# A nanobody against general stress protein from Nitriliruptoria

Target sequence: MSDDARTLDEVLEGERIAMLVTPDQRARPMAILDHEGVRLWFLTNRGAEWVDELATPTPMTVAISDPQDATFVSLTGTARTSSDRALIGRLWSPSLEAWFDGPDDPDVVALEVEVIEGEYWDGPGTGVGRTLRGLAGALTGEGRRTMGEQGDVTT

Starting nanobody (both chains numbered sequentially): QVQLVESGGGSVQAGGSLRLSCAASGNISDLNIMGWFRQGPGKEREGVASITTRKGVTYYTDSVKGRFTISQDNAKNTIYLQMNSLKPEDTAMYFCAGSEMFPPEWPEAGVYAYWGRGTQVTVSS

Predicted structure:
């Protein structure tokens, strides 16, 4: 058995952009502003139709494709919006002032994704996926392949 | 979904001017940034200018600063690119693009989900 499986935080190191896929199967790129444990955070515009229509919580797939670093990630979890100004302030950077009037702008909301299951491919020969270490879904082993370190992919 | 339709391309002599338009329709409230990209013969597609849809903050690539101006008319859901003092190296297919993403400081083409089909600009010496 290989013990070189990586945690979500380790796999996301150096990754800045994810595709967020909502239940209607539409996807949009979003900057990953922070991650810790099984959680990712984004900021977004409450006025966007796709954001306004989100159920809270809502199922969400987070996909990362970084061919330059040969890193590919597929995460399944749930998303919630939050207007918590302390959280938004923590995620805030001055570059966002091109879009909004500051971290207290009521149109800015945080989007938190709690990851339940995840799989990644990294390094040369990325044809074999690996299950992220430390996820609750990873402990079940559902659909896990016995050949290589390929993990379960939620259907 | 968002649809983007460019117009205004054509042929001009060096030193001339053109104005490109890009009309957006559909779920346009999803867009946080719009912009213009171009692709010349044998070259990779490059960003030209962008504008944030809410605040109208503009960005330009260095080679067009002072010559090109991006603007928007929110009542018509349209952005424009006024291209002055055109040079032969400005010859390219010009594409309108839109993104739901923020924040990129200067977004790369890969983060734009919506694209027009392009309009040709040809500048003769």
């Amino acid at each position: 058995m290989s013990d070189d499986a990586r945690t979500l935080d380790e796999v996301l190191e150096g990754e800045r952009i994810a595709m967020l896929v909502t239940p209607d199967q539409r996807a949009r790129p979003m900057a990953i502003l922070d991650h810790e444990g099984v959680r990712l955070w984004f900021l977004t515009n409450r006025g966007a139709e796709w954001v306004d229509e989100l159920a809270t919580p809502t199922p969400m797939t987070v996909a990362i494709s970084d061919p330059q670093d040969a890193t590919f990630v597929s995460l399944t979890g749930t998303a919630r919006t939050s207007s918590d100004r302390a959280l938004i302030g923590r995620l805030w950077s001055p570059s966002l002032e091109a879009w909004f009037d500051g971290p207290d702008d009521p149109d800015v909301v945080a989007l938190e994704v709690e990851v339940i299951e995840g799989e990644y491919w990294d390094g040369p020969g990325t044809g074999v996926g690996r299950t992220l270490r430390g996820l609750a879904g990873a402990l079940t082993g559902e659909g896990r392949r016995t050949m290589g370190e390929q993990g379960d992919v939620t259907t | 979904q968002v649809q983007l339709v460019e117009s205004g391309g054509g042929s001009v002599q060096a030193g001339g001017s053109l104005r490109l338009s890009c009309a957006a329709s559909g779920n346009i409230s999803d867009l946080n940034i719009m912009g213009w990209f171009r692709q010349g013969p044998g070259k990779e597609r490059e960003g030209v200018a962008s504008i944030t849809t809410r605040k109208g903050v503009t960005y330009y690539t260095d080679s067009v600063k002072g010559r090109f101006t991006i603007s928007q008319d929110n009542a018509k859901n349209t952005i424009y690119l006024q291209m002055n003092s055109l040079k032969p190296e400005d010859t390219a297919m010009y594409f309108c693009a839109g993104s739901e993403m923020f924040p990129p400081e200067w977004p790369e083409a890969g983060v734009y989900a919506y694209w027009g089909r392009g309009t040709q600009v040809t500048v003769s010496s």

All structures and outcomes here are computed rather than measured, with each mutation's effect inferred from how a model rates the interface.

## The CDR3 loop

The template is the best design so far, initially the starting nanobody. Mutations always name binder residues.

The first variant is Glu100Pro + Pro103Phe. Glu100 forms a salt bridge with target Arg28, and Pro103 rests against target Leu33, Leu96 and Trp99. I need a binder at least as good as the template. Does this one qualify?

Prediction: Yes, it roughly matches the template, which stays. Pro100 trades the salt bridge for contact with target Pro29, while Phe103 only grazes target Ser95 and Trp99. The contacts do not explain why these losses cost so little.

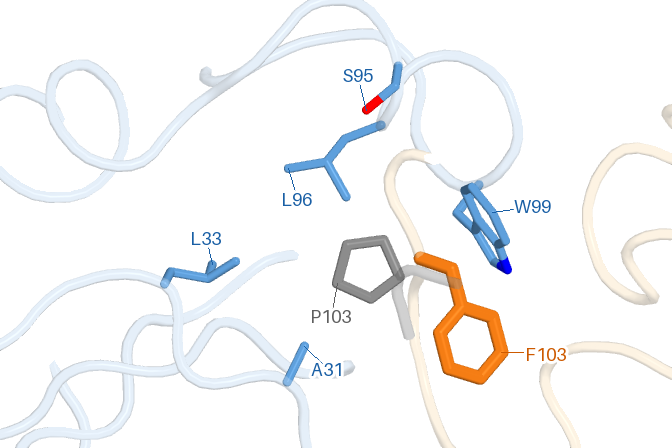
Pro103Phe near target Leu33, Leu96 and Trp99, with the old side chain gray, the new one orange and target residues blue. Dashes in these pictures mark polar contacts in a single prediction; the discussion ignores those that don't recur across predictions.

In Phe102Val + Val111Leu, the original Phe102 lies against target Leu43, Thr44, Asn45, Trp99 and Phe100, and Val111 against target Ile17. Claim: variant and template bind about equally. True or false?

Prediction: False; the variant binds better and becomes the template. Val102 keeps target Thr44, Trp99 and Phe100, Leu111 reaches target Pro29, and the backbone of binder Pro104 hydrogen-bonds to target Ser95. A smaller residue at 102 may let the loop settle, though either mutation could be responsible.

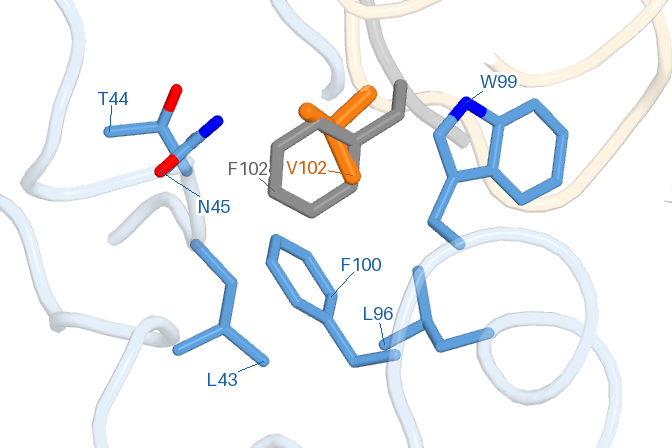
Phe102Val near target Thr44, Trp99 and Phe100.

## CDR2 and the neighboring loops

Binder Thr52 hydrogen-bonds to the backbone of target Ala98 and touches target Trp99, while Pro104 makes the bond to target Ser95. Suppose Thr52His + Pro104Ser were present. Would this be a poorer binder?

Prediction: Yes, far poorer. The model cannot place it reliably, so its contacts are unknown. Histidine may crowd the target's helix, or losing proline may loosen CDR3.

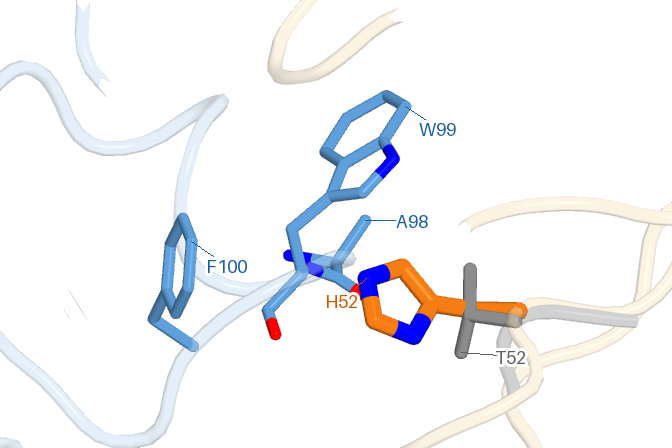
Thr52His near target Ala98, Trp99 and Phe100.

Thr52Phe + Val57Trp replaces two residues that both touch target Ala98. Does it at least equal the template?

Prediction: No, it falls far short. No dependable pose emerges. Two aromatic rings are probably too bulky where small, branched side chains meet the helix.

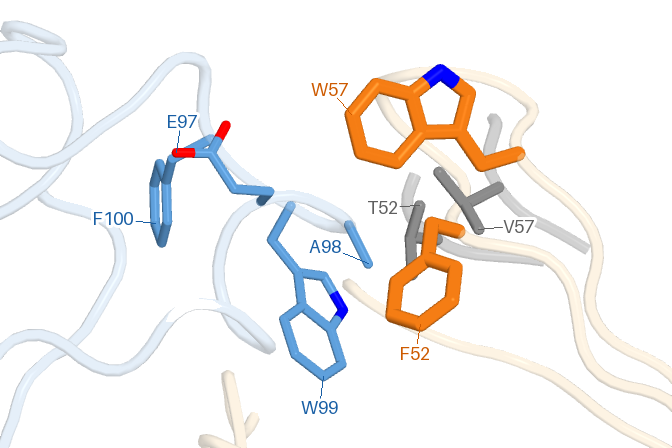
Thr52Phe + Val57Trp near target Glu97, Ala98 and Trp99.

Consider Asn32Leu + Arg54Asn + Met101Tyr. Asn32 hydrogen-bonds to target Asn45, Arg54 forms salt bridges with target Asp105 and Asp107, and Met101 covers target Ile17 and Pro29 to Ala31. True or false: binding stays about the same?

Prediction: False; the variant binds far worse, and its placement is uncertain. Leucine cannot make the side-chain hydrogen bond, asparagine lacks the charge, and tyrosine adds bulk. Any of these could matter.

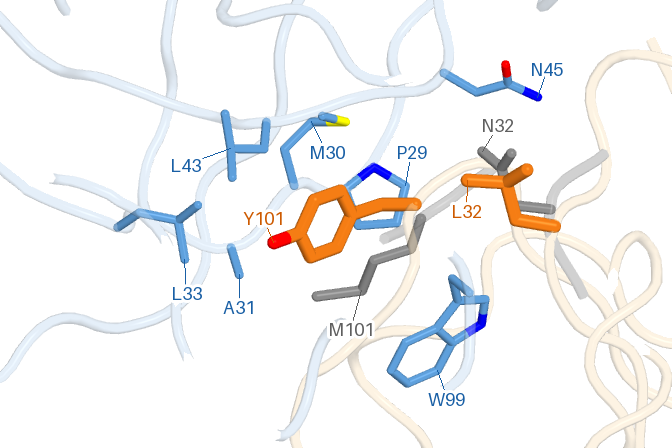
Met101Tyr + Asn32Leu near target Met30, Ala31 and Asn45.

Arg54Met + Val102Thr + Pro104Leu alters the arginine at those aspartates, the valine beside target Trp99 and the proline bonded to target Ser95. Would binding suffer?

Prediction: Yes, it is weaker. Met54 touches target Asn45, Phe100 and Asp107 without salt bridges, and Leu104 makes only glancing contacts. Thr102 hydrogen-bonds to target Thr44 and the Leu43 backbone, but these gains apparently do not cover the losses.

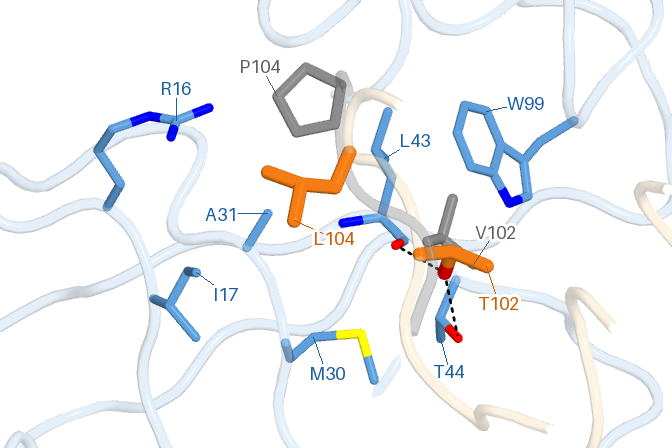
Val102Thr + Pro104Leu near target Ile17, Leu43, Thr44 and Trp99.

In the template, Asp30 hydrogen-bonds to the backbone of target Glu49 and touches target Trp50, while Thr52 bonds to target Ala98. I need binding at least as strong. Does Asp30Ser + Thr52Arg clear that bar?

Prediction: No, it misses by a wide margin. Arg52 still touches target Ala98 and Trp99, but both hydrogen bonds disappear. Every larger residue at 52 has accompanied a steep drop, suggesting a tight site, although none is tested alone.

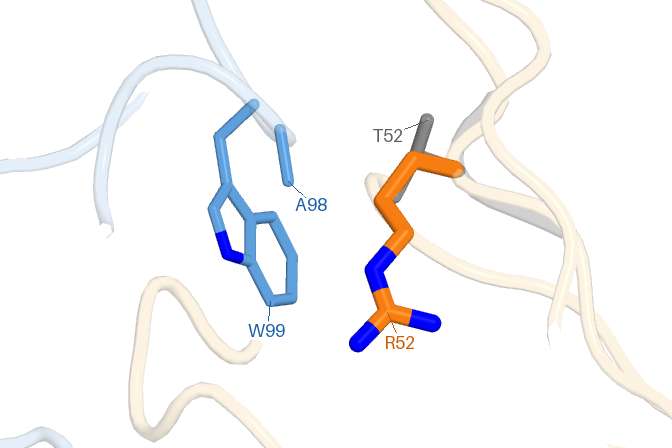
Thr52Arg near target Ala98 and Trp99.

Next comes Lys55His + Glu105Leu. Lys55 forms a salt bridge with target Asp101 and bonds to the backbone of target Glu97; Glu105 just brushes target Trp99. Claim: the variant binds about as well as the template. Is that true?

Prediction: No; it binds far worse. His55 hydrogen-bonds to target Asp101 and the Trp99 backbone, and Leu105 meets target Ile17. A short, mostly neutral histidine is probably a poor substitute for lysine beside an aspartate.

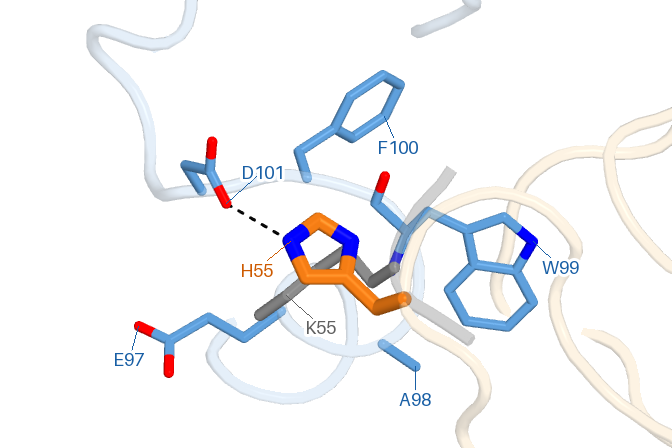
Lys55His near target Glu97, Trp99 and Asp101.

## Around target Trp99 and Trp50

Suppose Glu105Leu alone were present, replacing the glutamate that skims target Trp99. Would the binder be poorer?

Prediction: No, better, and this becomes the template. Leu105 settles against target Trp99, and binder Pro103 gains target Ala31 and Leu96. A nonpolar side chain likely suits this surface better than a charge. The comparison also implicates Lys55His in the previous variant's drop.

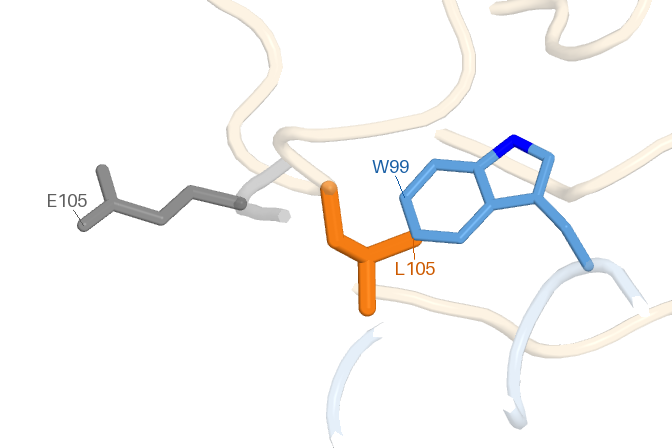
Glu105Leu beside target Trp99.

Asp30Leu replaces the aspartate that bonds to the backbone of target Glu49 and touches target Trp50. Is this variant at least as good as the template?

Prediction: No, it falls short. Leu30 only brushes target Ala48, Glu49 and Trp50. In this template, nothing seems to make up for the lost hydrogen bond.

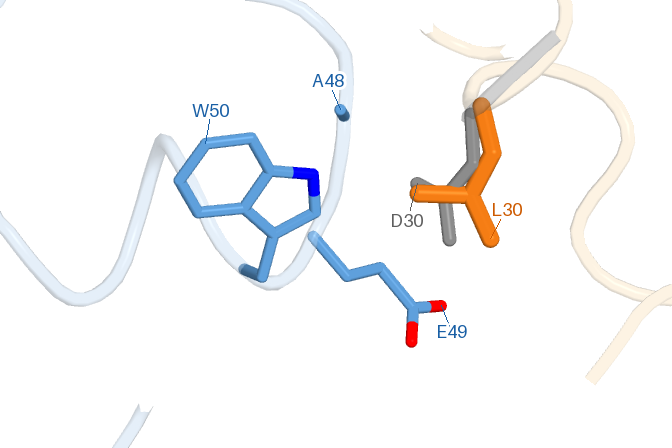
Asp30Leu near target Ala48, Glu49 and Trp50.

Take Leu105Met + Tyr114Asn. Leu105 rests on target Trp99, and Tyr114 lightly touches target Arg26. True or false: the two designs bind about equally?

Prediction: False; the variant binds worse. Met105 only skims target Ile17 and Trp99, Asn114 has no consistent partner, and binder Pro103 loses target Ala31 and Leu96. Flexible methionine may fit less snugly, but losing tyrosine could also contribute.

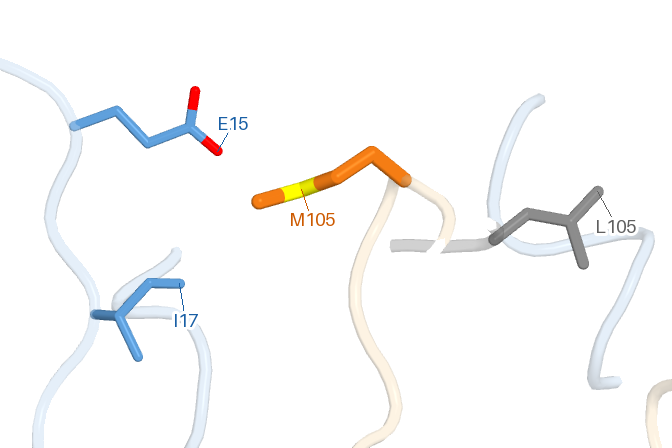
Leu105Met near target Glu15 and Ile17, with the old binder laid onto the new pose.

## The target's acidic patches

Binder Ser29 hydrogen-bonds to the backbone of target Gly47, and Arg54 pairs with target Asp105 and Asp107. Would Ser29Met + Arg54Lys make a poorer binder?

Prediction: Yes, a poorer one. Lys54 keeps both salt bridges, but Met29 loses serine's bond and binder Asn27 loses its bond to target Glu49. Preserving the charge is not enough here; CDR1's losses or arginine's shape may matter.

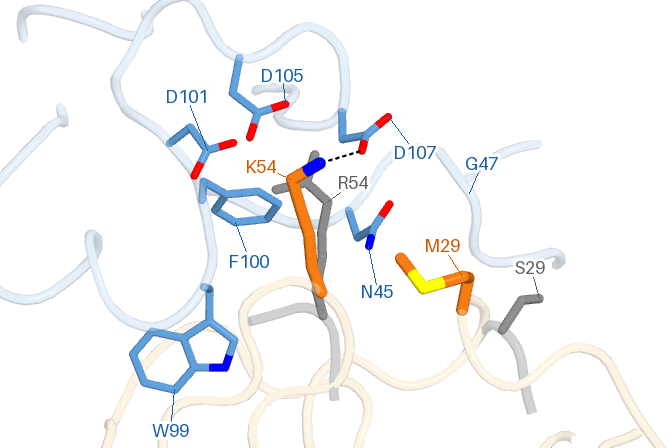
Arg54Lys + Ser29Met near target Gly47, Asp105 and Asp107.

Asn27Arg + Arg54Val changes the asparagine bonded to target Glu49 and the arginine at the two aspartates. Does it meet the template's standard?

Prediction: No, it falls far below. Arg27 forms a salt bridge with target Glu49, but Val54 makes only faint contacts. The new ion pair apparently cannot replace those lost at 54.

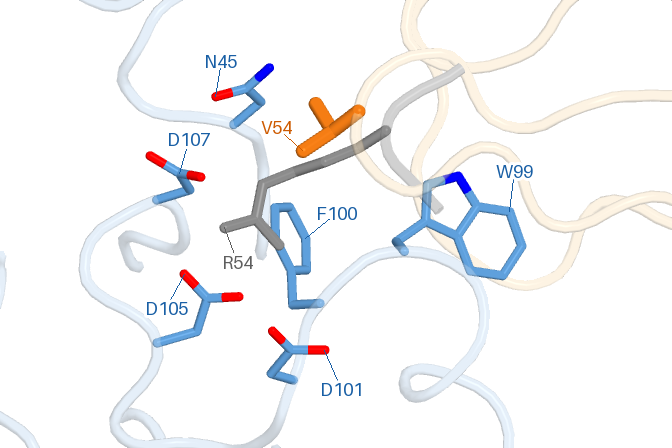
Arg54Val near target Trp99, Asp105 and Asp107.

## CDR1 and CDR3 together

Consider Ile33Leu + Met101Ala + Pro103Ser. Ile33 grazes target Trp99, Met101 covers target Pro29 to Ala31, and Pro103 touches target Ala31, Leu96 and Trp99. Claim: binding is about unchanged. True or false?

Prediction: False; the variant binds better and becomes the template. Leu33 sits against target Trp99, Ala101 keeps only target Met30, and Ser103 makes light contacts. Binder Asn32 and Arg54 gain hydrogen bonds to target Trp99. A slimmer CDR3 may let the other loops close in, though no mutation is isolated.

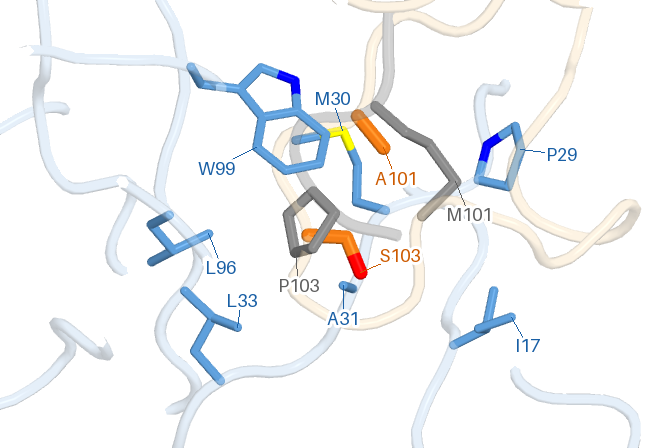
Met101Ala + Pro103Ser near target Met30, Ala31, Leu96 and Trp99.

Binder Ser29 now skims target Gly47 to Glu49, Val102 touches target Thr44, Trp99 and Phe100, and Tyr112 grazes target Pro29. Suppose Ser29Arg + Val102Ile + Tyr112Asn were present. Would binding weaken?

Prediction: Yes, greatly. Ile102 keeps valine's partners, Arg29's backbone bonds to target Asn45, and Asn112 has no steady partner. Binder Asn27, Asp30 and Asn32 all lose contacts, so a disturbed CDR1 may be responsible.

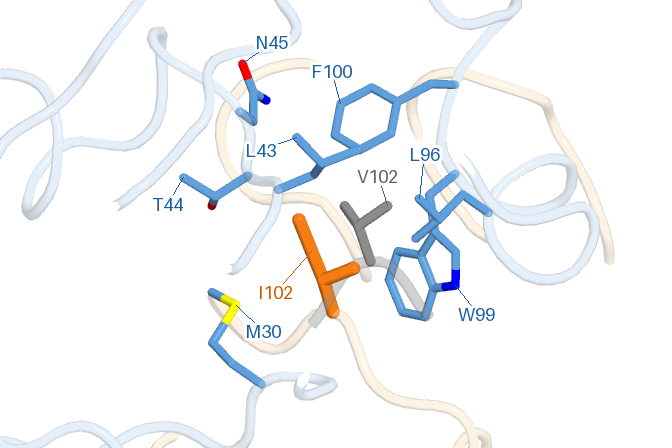
Val102Ile near target Thr44, Trp99 and Phe100.

In Asp30Leu + Gly110Ala, the original Asp30 still engages target Glu49 and Trp50, while Gly110 grazes target Ile17 and Pro29. I need at least the template's binding. Does this variant deliver?

Prediction: Yes, it surpasses the template and replaces it. Both new residues touch the target only lightly. Binder Glu100 gains a hydrogen bond to target Trp50, and Arg54 gains contact with target Trp99 while losing target Asp105. Since Asp30Leu alone scored worse earlier, Ala110 or the changed template probably matters; the contacts do not settle which.

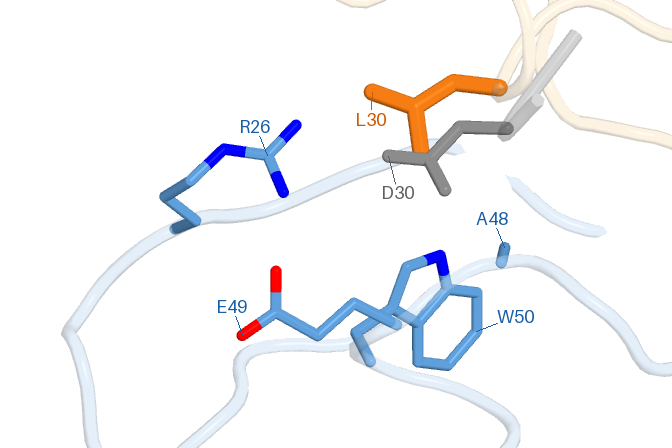
Asp30Leu near target Arg26, Ala48, Glu49 and Trp50.

## What the target wants

The best design carries Asp30Leu + Ile33Leu + Met101Ala + Phe102Val + Pro103Ser + Glu105Leu + Gly110Ala + Val111Leu. It is predicted to bind far better than the start, with a confidently modelled interface.

Final sequence: QVQLVESGGGSVQAGGSLRLSCAASGNISLLNLMGWFRQGPGKEREGVASITTRKGVTYYTDSVKGRFTISQDNAKNTIYLQMNSLKPEDTAMYFCAGSEAVSPLWPEAALYAYWGRGTQVTVSS

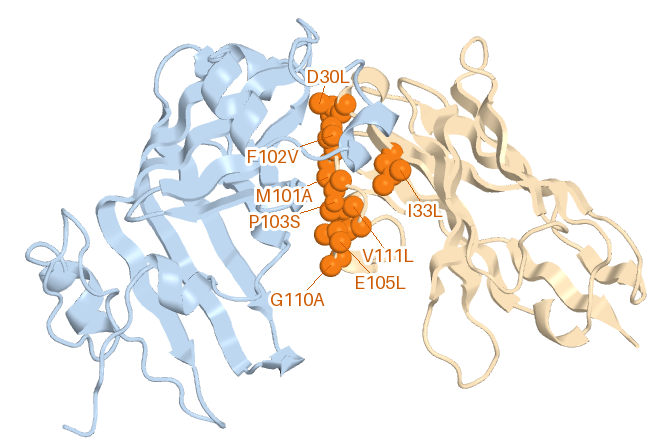
The final complex, with the target pale blue, the binder pale orange and side chains that differ from the start as orange spheres.

The predictions favor surrounding target Ala98, Trp99 and Phe100 with modest side chains: threonine at binder position 52, leucine at 33, and valine at 57 and 102. They favor binder Arg54 and Lys55 opposite target Asp107 and Asp101, and Asn32 bonded to target Asn45.

In CDR3, they favor small residues at 101 and 103 and leucine at 105, which finally lies against target Arg16 and Ile17. Binder Glu100 and Glu108 pair with target Arg28 and Arg16, though the former bridge appears dispensable. Position 30 depends on context.

The predictions argue against bulk at binder position 52, losing the positive charge at 54 or 55, and large residues at 29. Most of this evidence comes from combined mutations, with the clearest support for Leu105 and Lys55.